# Designing a minibinder for a CheW-like domain

An arginine stands on one strand of the target, a CheW-like domain-containing protein from Nitrospirota, with leucines nearby and a pair of aspartates farther off. This surface faces a helical minibinder of 64 residues. All structures and outcomes described here are predictions from a structural model, plausible but unverified by measurement.

Target sequence: MDEDTRFLILSLDGDSYALPISRLQEITVPRDIHKDDGLSTLFEGAVEYRGRPIPVLNPKKVLNLAGKPGGVLLVVKGAKGPLGVLADEVREIIESNQKPAPVPAGVMDRGIRVFRGLIRHKGELILLLNEDGLVQ

Starting binder: MSEALRRLREARRQERAYARRRGRPPFVQDILFAAAEALVETGSLTLSEVEEILEAQPRLRFEN

Each step makes replacements in the incumbent, the best design so far, and is compared with it. Replacements always refer to the binder.

## 1. A38F and L45Q

With A38F and L45Q in place, the target is predicted to be engaged worse than by the incumbent. The binder's Ala38, on helix 2, lies against the target's Pro104, and its loop residue Leu45 against the target's Arg120. The variant has no reliable placement, so crowding by the ring and loss of the leucine's nonpolar surface are only possible causes. The starting design stays.

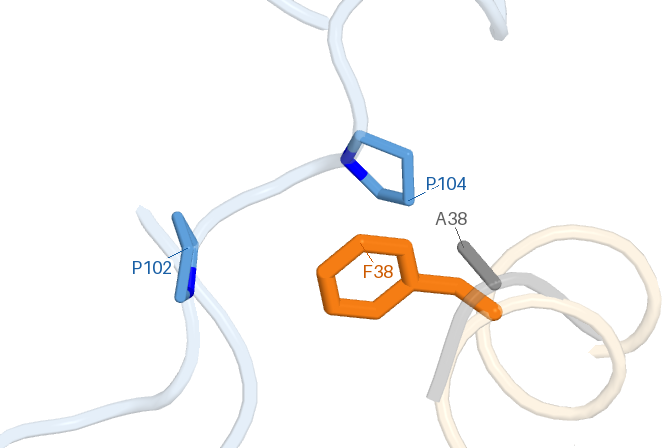
A38F laid onto the earlier pose near the target's Pro102 and Pro104, with the old side chain gray, the new one orange and target residues blue. Each close-up shows one of several predicted models, with close polar atoms joined by dashes; a bond that most other predictions lack is treated as absent in the text.

## 2. I31V and E49D

Through I31V and E49D, the binder's predicted affinity rises sharply. On helix 2, Val31 keeps the isoleucine's contacts with the target's Val107 and Phe115, and trades Gly111 for Leu127. On helix 3, Asp49 keeps the salt bridge to the target's Arg120.

Elsewhere, the binder's Glu52 reaches the target's Gly123, while its Gln57 meets the target's Glu124 and hydrogen-bonds to the backbone of Leu125. Each replacement removes one carbon while preserving the chemistry, which may let the helices seat more closely. Both are carried forward.

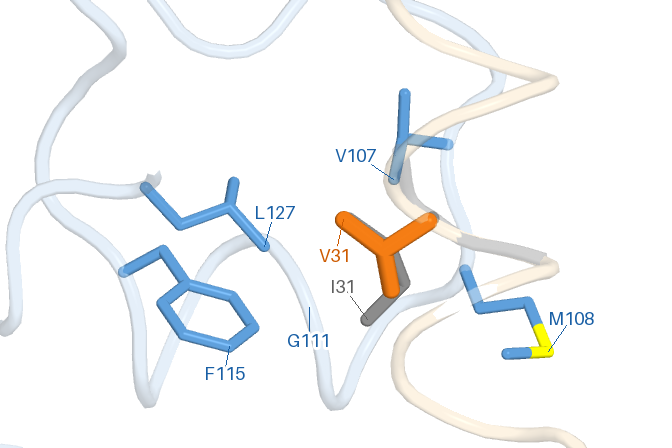
I31V among the target's Val107, Met108, Gly111, Phe115 and Leu127.

## 3. V31E and A35I

The V31E, A35I variant is predicted to engage the target far less strongly than the incumbent does. The model cannot place it with confidence. Glu31 would bring charge into the greasy patch around the target's Phe115, while Ile35 adds branched bulk where alanine fits against the target's Pro104 and Leu118. Either could be responsible, and neither is kept.

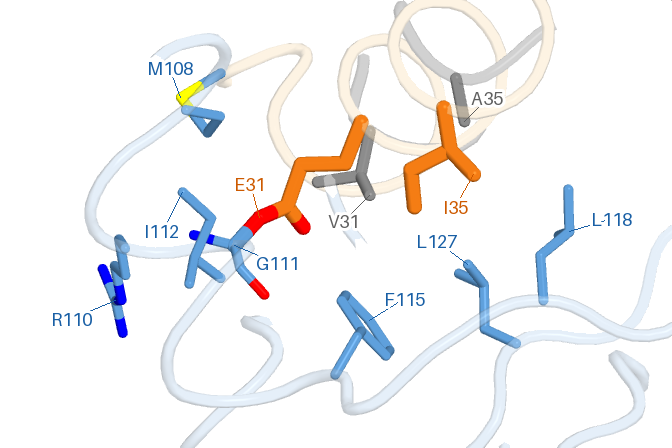
V31E and A35I near the target's Met108, Phe115, Leu118 and Leu127.

## 4. L45I and I53D

If L45I and I53D are engineered into the binder, the target is expected to find it a far looser partner. No dependable pose emerges. The binder's Leu45 only grazes the target's Arg120, whereas its Ile53, on helix 3, rests on both Arg120 and Leu125. Aspartate looks the likelier problem, since it exchanges that nonpolar cover for a charge that is costly to bury. The incumbent stays.

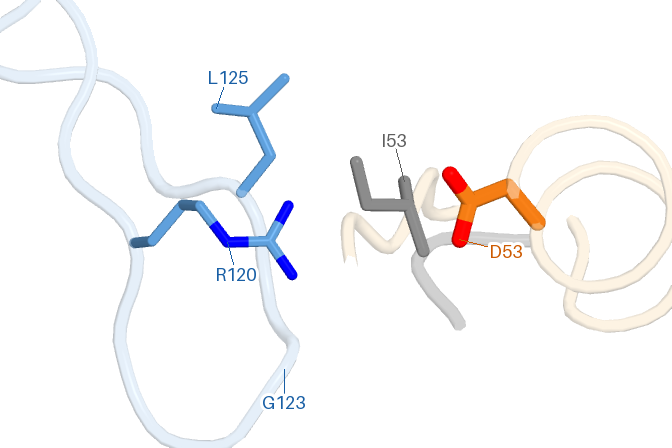
I53D beside the target's Arg120, Gly123 and Leu125.

## 5. F27D and A56Q

Computed for F27D and A56Q: much weaker binding to the target. The binder's Phe27, early in helix 2, nestles among the target's Leu63, Met108, Arg110, Gly111, Val114 and Phe115, while its Ala56 only skims the target's Lys122 to Glu124 turn. A small, charged aspartate cannot fill an aromatic ring's place, which probably explains why no convincing complex forms. The pair is dropped.

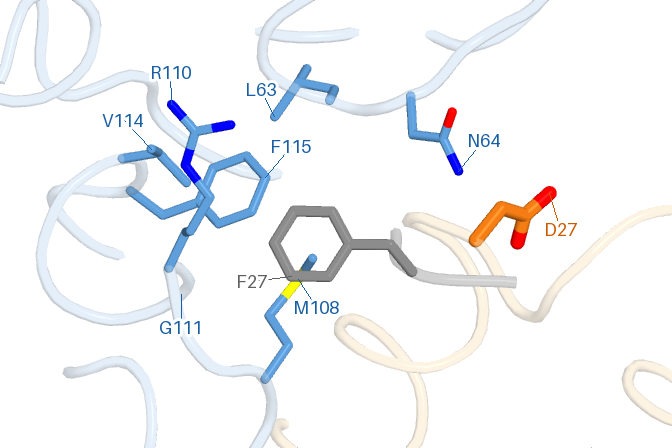
F27D among the target's Leu63, Met108, Arg110, Val114 and Phe115.

## 6. A35N and E52N

With A35N and E52N in place, predicted engagement is far worse than the incumbent's. Asn35 would set a polar amide against the target's Pro104 and Leu118, and Asn52 gives up the salt bridge that the binder's Glu52 makes with the target's Arg120. The pose is too uncertain to separate these effects, and both are discarded.

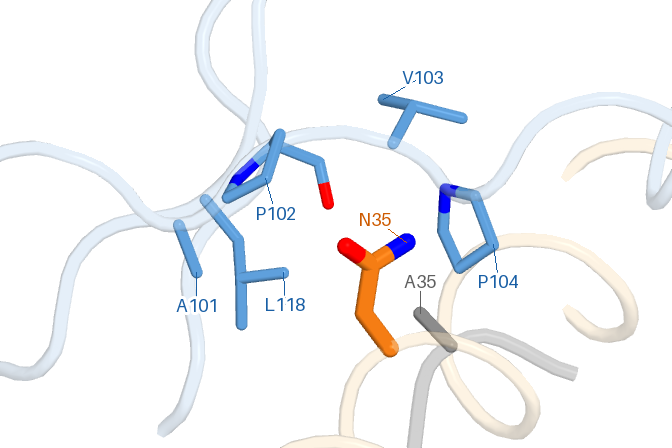
A35N near the target's Ala101 to Pro104 and Leu118.

## 7. L32I and I53Y

L32I and I53Y lower the binder's predicted affinity. Ile32, on helix 2, touches the target's Leu125 and Leu127 just as leucine does. Tyr53 keeps the target's Leu125 but loses Arg120.

The binder's Leu39 gains the target's Ala101, but its Glu52 loses the salt bridge and its Gln57 lets go of the target's Glu124 and Leu125. The larger ring may be displacing helix 3. The incumbent stays.

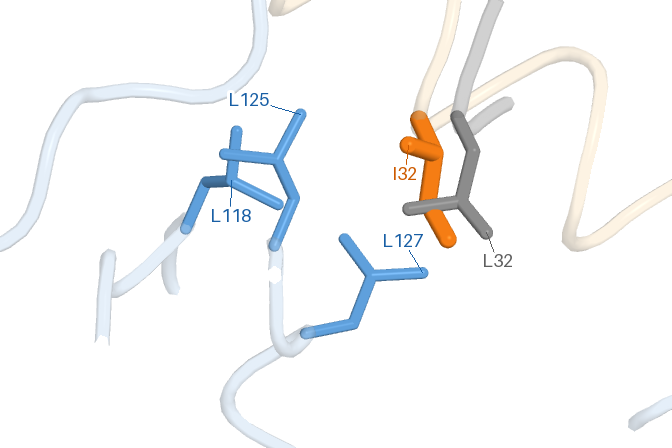
L32I facing the target's Leu118, Leu125 and Leu127.

## 8. A36E and E52G

The A36E, E52G variant is predicted to hold the target far less strongly than the incumbent does. Its position on the target is unresolved. Glu36 introduces charge where alanine brushes the target's Leu125. Gly52 removes a side chain that meets the target's Arg120 and Gly123, and its flexibility may loosen helix 3. Neither is retained.

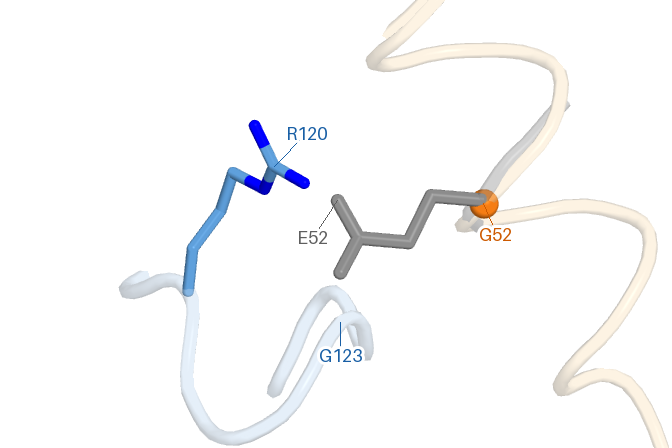
E52G laid onto the earlier pose beside the target's Arg120 and Gly123.

## 9. D49A and R59Y

If D49A and R59Y are introduced, the target is expected to find the binder a much looser partner. The binder's Asp49 pairs with the target's Arg120, and its loop residue Arg59 with the target's Asp13 and Asp15. Neutral replacements remove charge pairing at both sites at once, a plausible reason that the model finds no trustworthy arrangement. The incumbent stays.

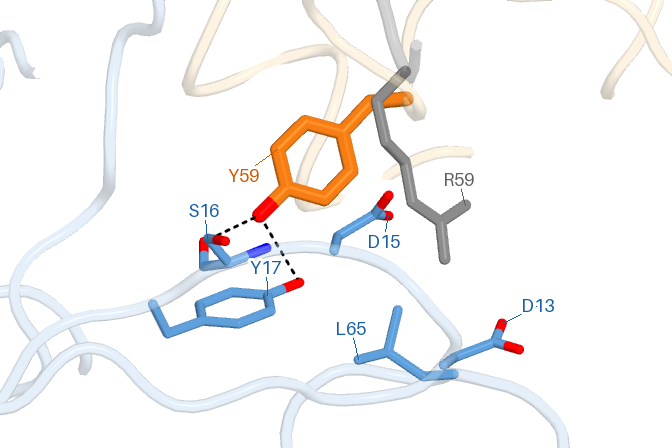
R59Y near the target's Asp13, Asp15 and Tyr17.

## 10. L45D and E52K

Computed for L45D and E52K: far weaker binding. Lys52 puts a positive charge where glutamate pairs with the target's Arg120, so repulsion is a reasonable guess. Asp45 might in principle attract that arginine, which the leucine only just reaches, but there is no credible pose to show it. Both are set aside.

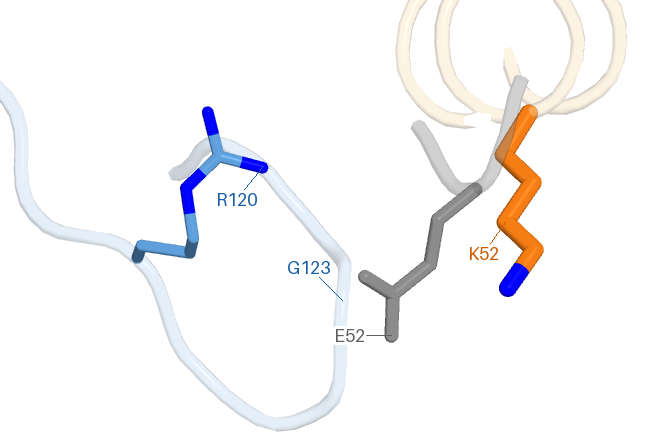
E52K beside the target's Arg120 and Gly123.

## 11. V28F and A56T

With V28F and A56T in place, the target is predicted to be engaged far worse. The binder's Val28, on helix 2, sits against the target's Tyr17, where a phenyl ring may not fit. Thr56 adds branching near the target's Gly123 and suits a helix less well than alanine. The model settles on no firm complex, and the incumbent stays.

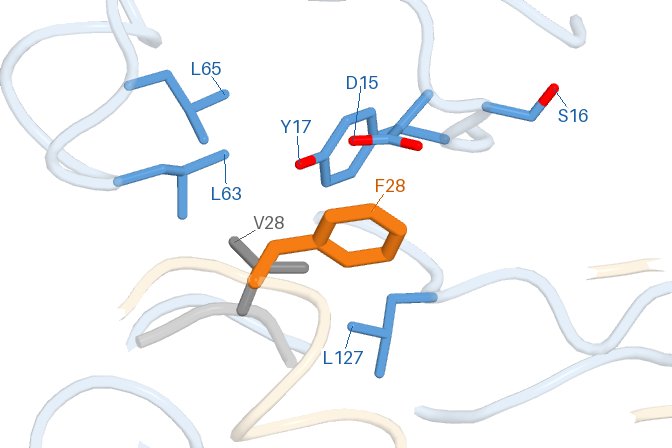
V28F near the target's Tyr17, Leu63, Leu65 and Leu127.

## 12. P25S and Q29G

Through P25S and Q29G, predicted affinity rises. Ser25, in the loop before helix 2, leans on the target's Asn64 as proline does, and neither glutamine nor glycine at binder position 29 makes a lasting target contact.

The changes appear elsewhere. The binder's Arg24 takes over from its Arg59 in pairing with the target's Asp13, and its Ala34 and Leu39 meet the target's Val107 and Ala101, respectively. Local contacts do not explain the gain, though a freer backbone may let helix 2 adjust. Both are carried forward.

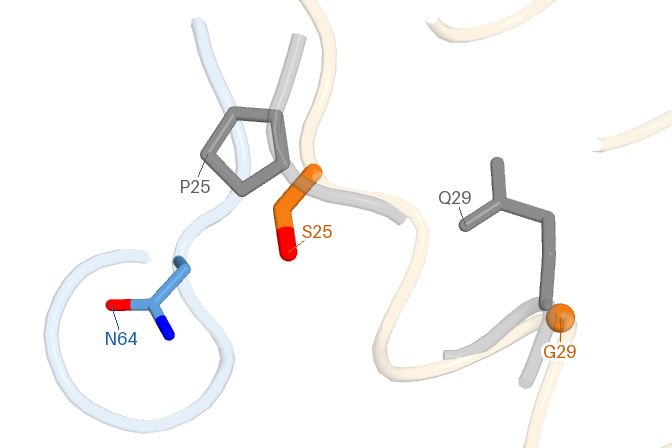
P25S and Q29G, shown with the target's Asn64.

## 13. A35Y and L39F

The A35Y, L39F variant is predicted to engage the target less strongly than the incumbent does. Where alanine touches the target's Leu118, Tyr35 also reaches Ala101, Pro104, Gly117 and Leu127. Phe39 adds the target's Leu118 to its contact with Ala101, and the target's Val107 passes from the binder's Ala34 to its Val31.

More contact need not mean better fit: these rings may prop helix 2 out of its preferred position. Neither is kept.

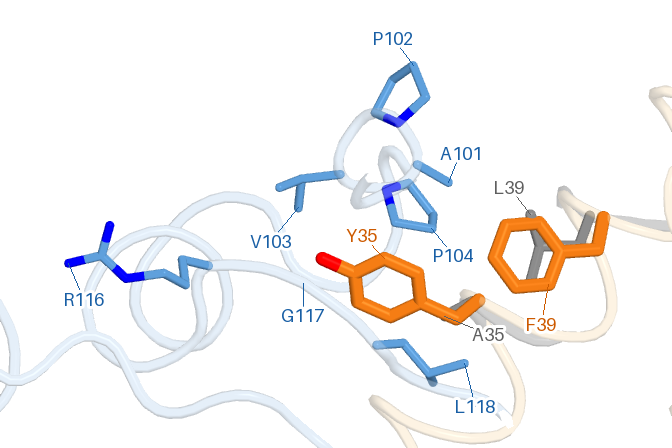
A35Y and L39F near the target's Ala101 to Pro104, Gly117 and Leu118.

## 14. A35M and Q57Y

If A35M and Q57Y are built in, the target is expected to find the binder a looser partner. Met35 extends beyond the target's Leu118 to Val103, Pro104 and Gly117. Tyr57 gives up the glutamine's contact with the target's Glu124 and its hydrogen bond to Leu125, and the binder's Ala56 and Arg59 also lose contacts. This loosening around the end of helix 3 may outweigh anything methionine adds. The incumbent stays.

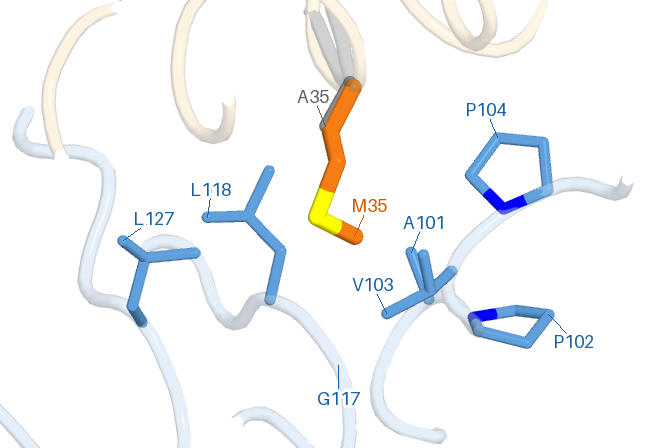
A35M near the target's Val103, Pro104, Gly117 and Leu118.

## 15. R24K and V31M

Computed for R24K and V31M: much weaker binding. Lys24 preserves the salt bridge to the target's Asp13, and Met31 keeps the target's Phe115 while adding Met108 and Gly111. The contacts alone do not account for the drop. Methionine may be too long for this spot, or lysine a poor substitute for arginine's broad hydrogen-bonding group. Both are dropped.

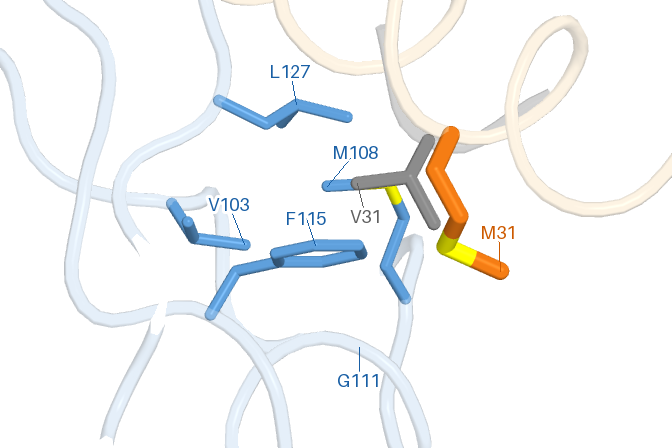
V31M among the target's Met108, Gly111, Phe115 and Leu127.

## 16. A38E and E52S

With A38E and E52S in place, the target is predicted to be engaged better than by the incumbent. Glu38 still lies against the target's Pro104. Ser52 only grazes the target's Arg120 and Gly123, so the salt bridge from this position is dispensable here, which cautions against blaming its loss in earlier steps.

The binder's Arg22 now pairs with the target's Asp13 and rests on Ala66. This may offset several lost contacts, including the hydrogen bond from the binder's Gln57, and the approach of its Glu15 to the like-charged target Asp15. Both replacements are carried forward, with the credit undivided.

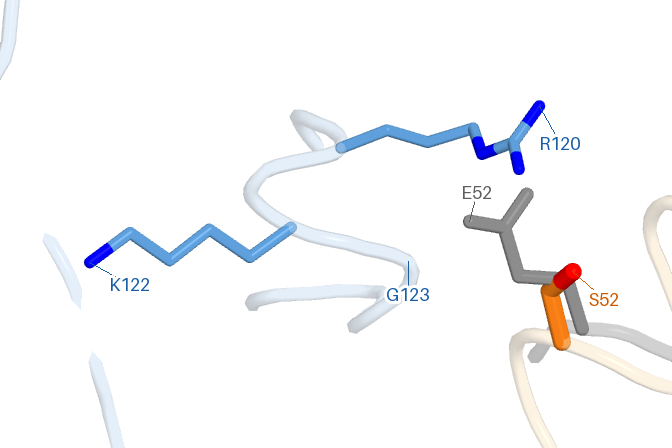
E52S beside the target's Arg120, Lys122 and Gly123.

## 17. V31R and D49E

V31R and D49E make the binder's predicted affinity fall steeply. No reliable pose remains. Glu49 pairs with the target's Arg120 in the starting design, so suspicion falls mainly on Arg31, which brings a long, charged side chain to valine's place against the target's Phe115. The incumbent stays.

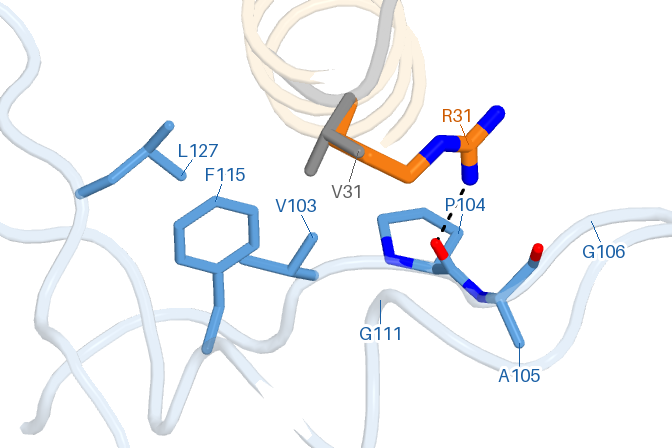
V31R near the target's Val103, Pro104, Phe115 and Leu127.

## 18. R24F and Q57F

The R24F, Q57F variant is predicted to engage the target far less strongly than the incumbent does. The binder's Arg24 pairs with the target's Asp13 and Asp15, hydrogen-bonds to the Asp13 backbone and lies on Leu65, whereas Phe24 merely brushes the target's Asn64. Phe57 trades faint contact with the target's Glu124 and Leu125 for faint contact with Asp15. The binder's Arg22 also disengages, so the collapse of this charged network probably dominates. Neither is retained.

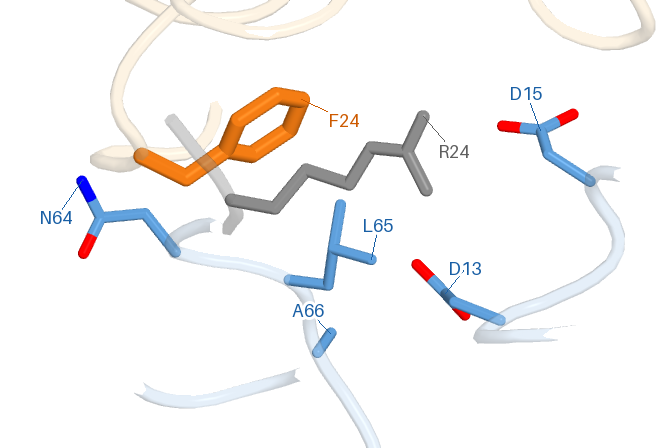
R24F near the target's Asp13, Asp15, Asn64 and Leu65.

## 19. R24E and A35I

If R24E and A35I are engineered in, the target is expected to find the binder a far looser partner. Glu24 touches the target's Leu65 and hydrogen-bonds to the Ala66 backbone, but faces Asp13 with like charge. Ile35 keeps the target's Leu118 and shifts from Pro104 to Ala101, Pro102 and Val103, while the binder's Glu38 loses Pro104. Repulsion and crowding may both contribute, and the incumbent stays.

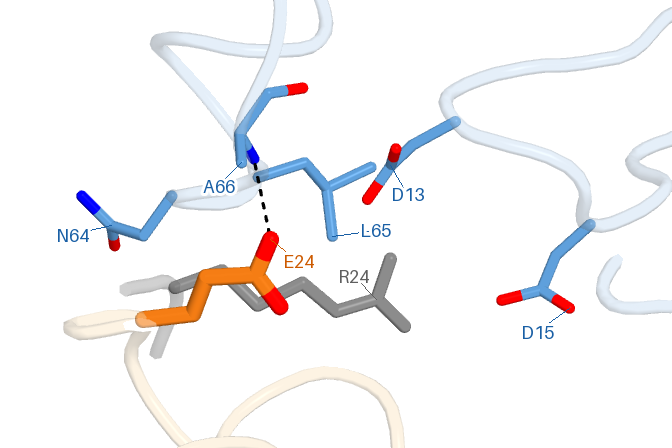
R24E near the target's Asp13, Asp15, Leu65 and Ala66.

## What this target asks of a binder

The best design overall comes from step 16 and carries P25S, Q29G, I31V, A38E, E49D and E52S. Its interface is modelled with confidence, and it is predicted to bind far better than the starting design.

Final binder: MSEALRRLREARRQERAYARRRGRSPFVGDVLFAAAEELVETGSLTLSDVESILEAQPRLRFEN

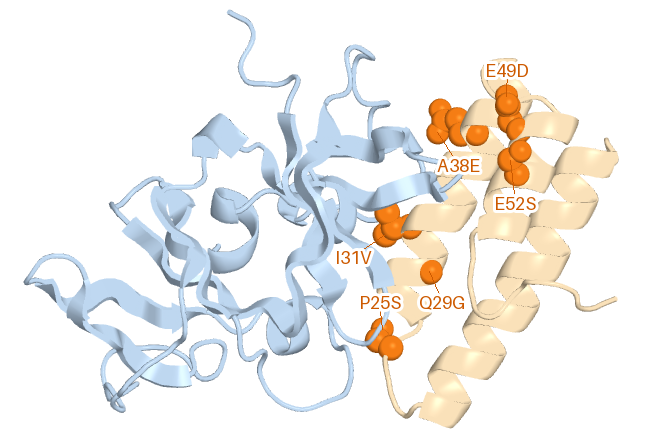
The final complex, with the target pale blue, the binder pale orange and side chains that differ from the start as orange spheres.

Because replacements come in pairs, preferences at single positions are inferences. The predictions favor a closely fitted nonpolar face on binder helix 2: aromatic Phe27 against the target's Met108 to Phe115 stretch, compact Val28 against Tyr17 and Leu63, Val31 against Phe115, Leu32 against Leu125 and Leu127, and small Ala35 against Pro104 and Leu118. On helix 3, they favor aliphatic Ile53 over the target's Leu125.

Around this core, they favor complementary charges: the binder's Asp49 opposite the target's Arg120, and its Arg22, Arg24 and Arg59 around the target's Asp13 and Asp15. Binder positions 38 and 52 accommodate glutamate and serine, and the more flexible Ser25 and Gly29 are favored as a pair.

The predictions argue against charge at binder positions 27, 31 and 53, added bulk at 28, 31, 35 and 53, and giving up the arginine at 24. On this target they favor side chains of the right size and charge over those that simply touch more.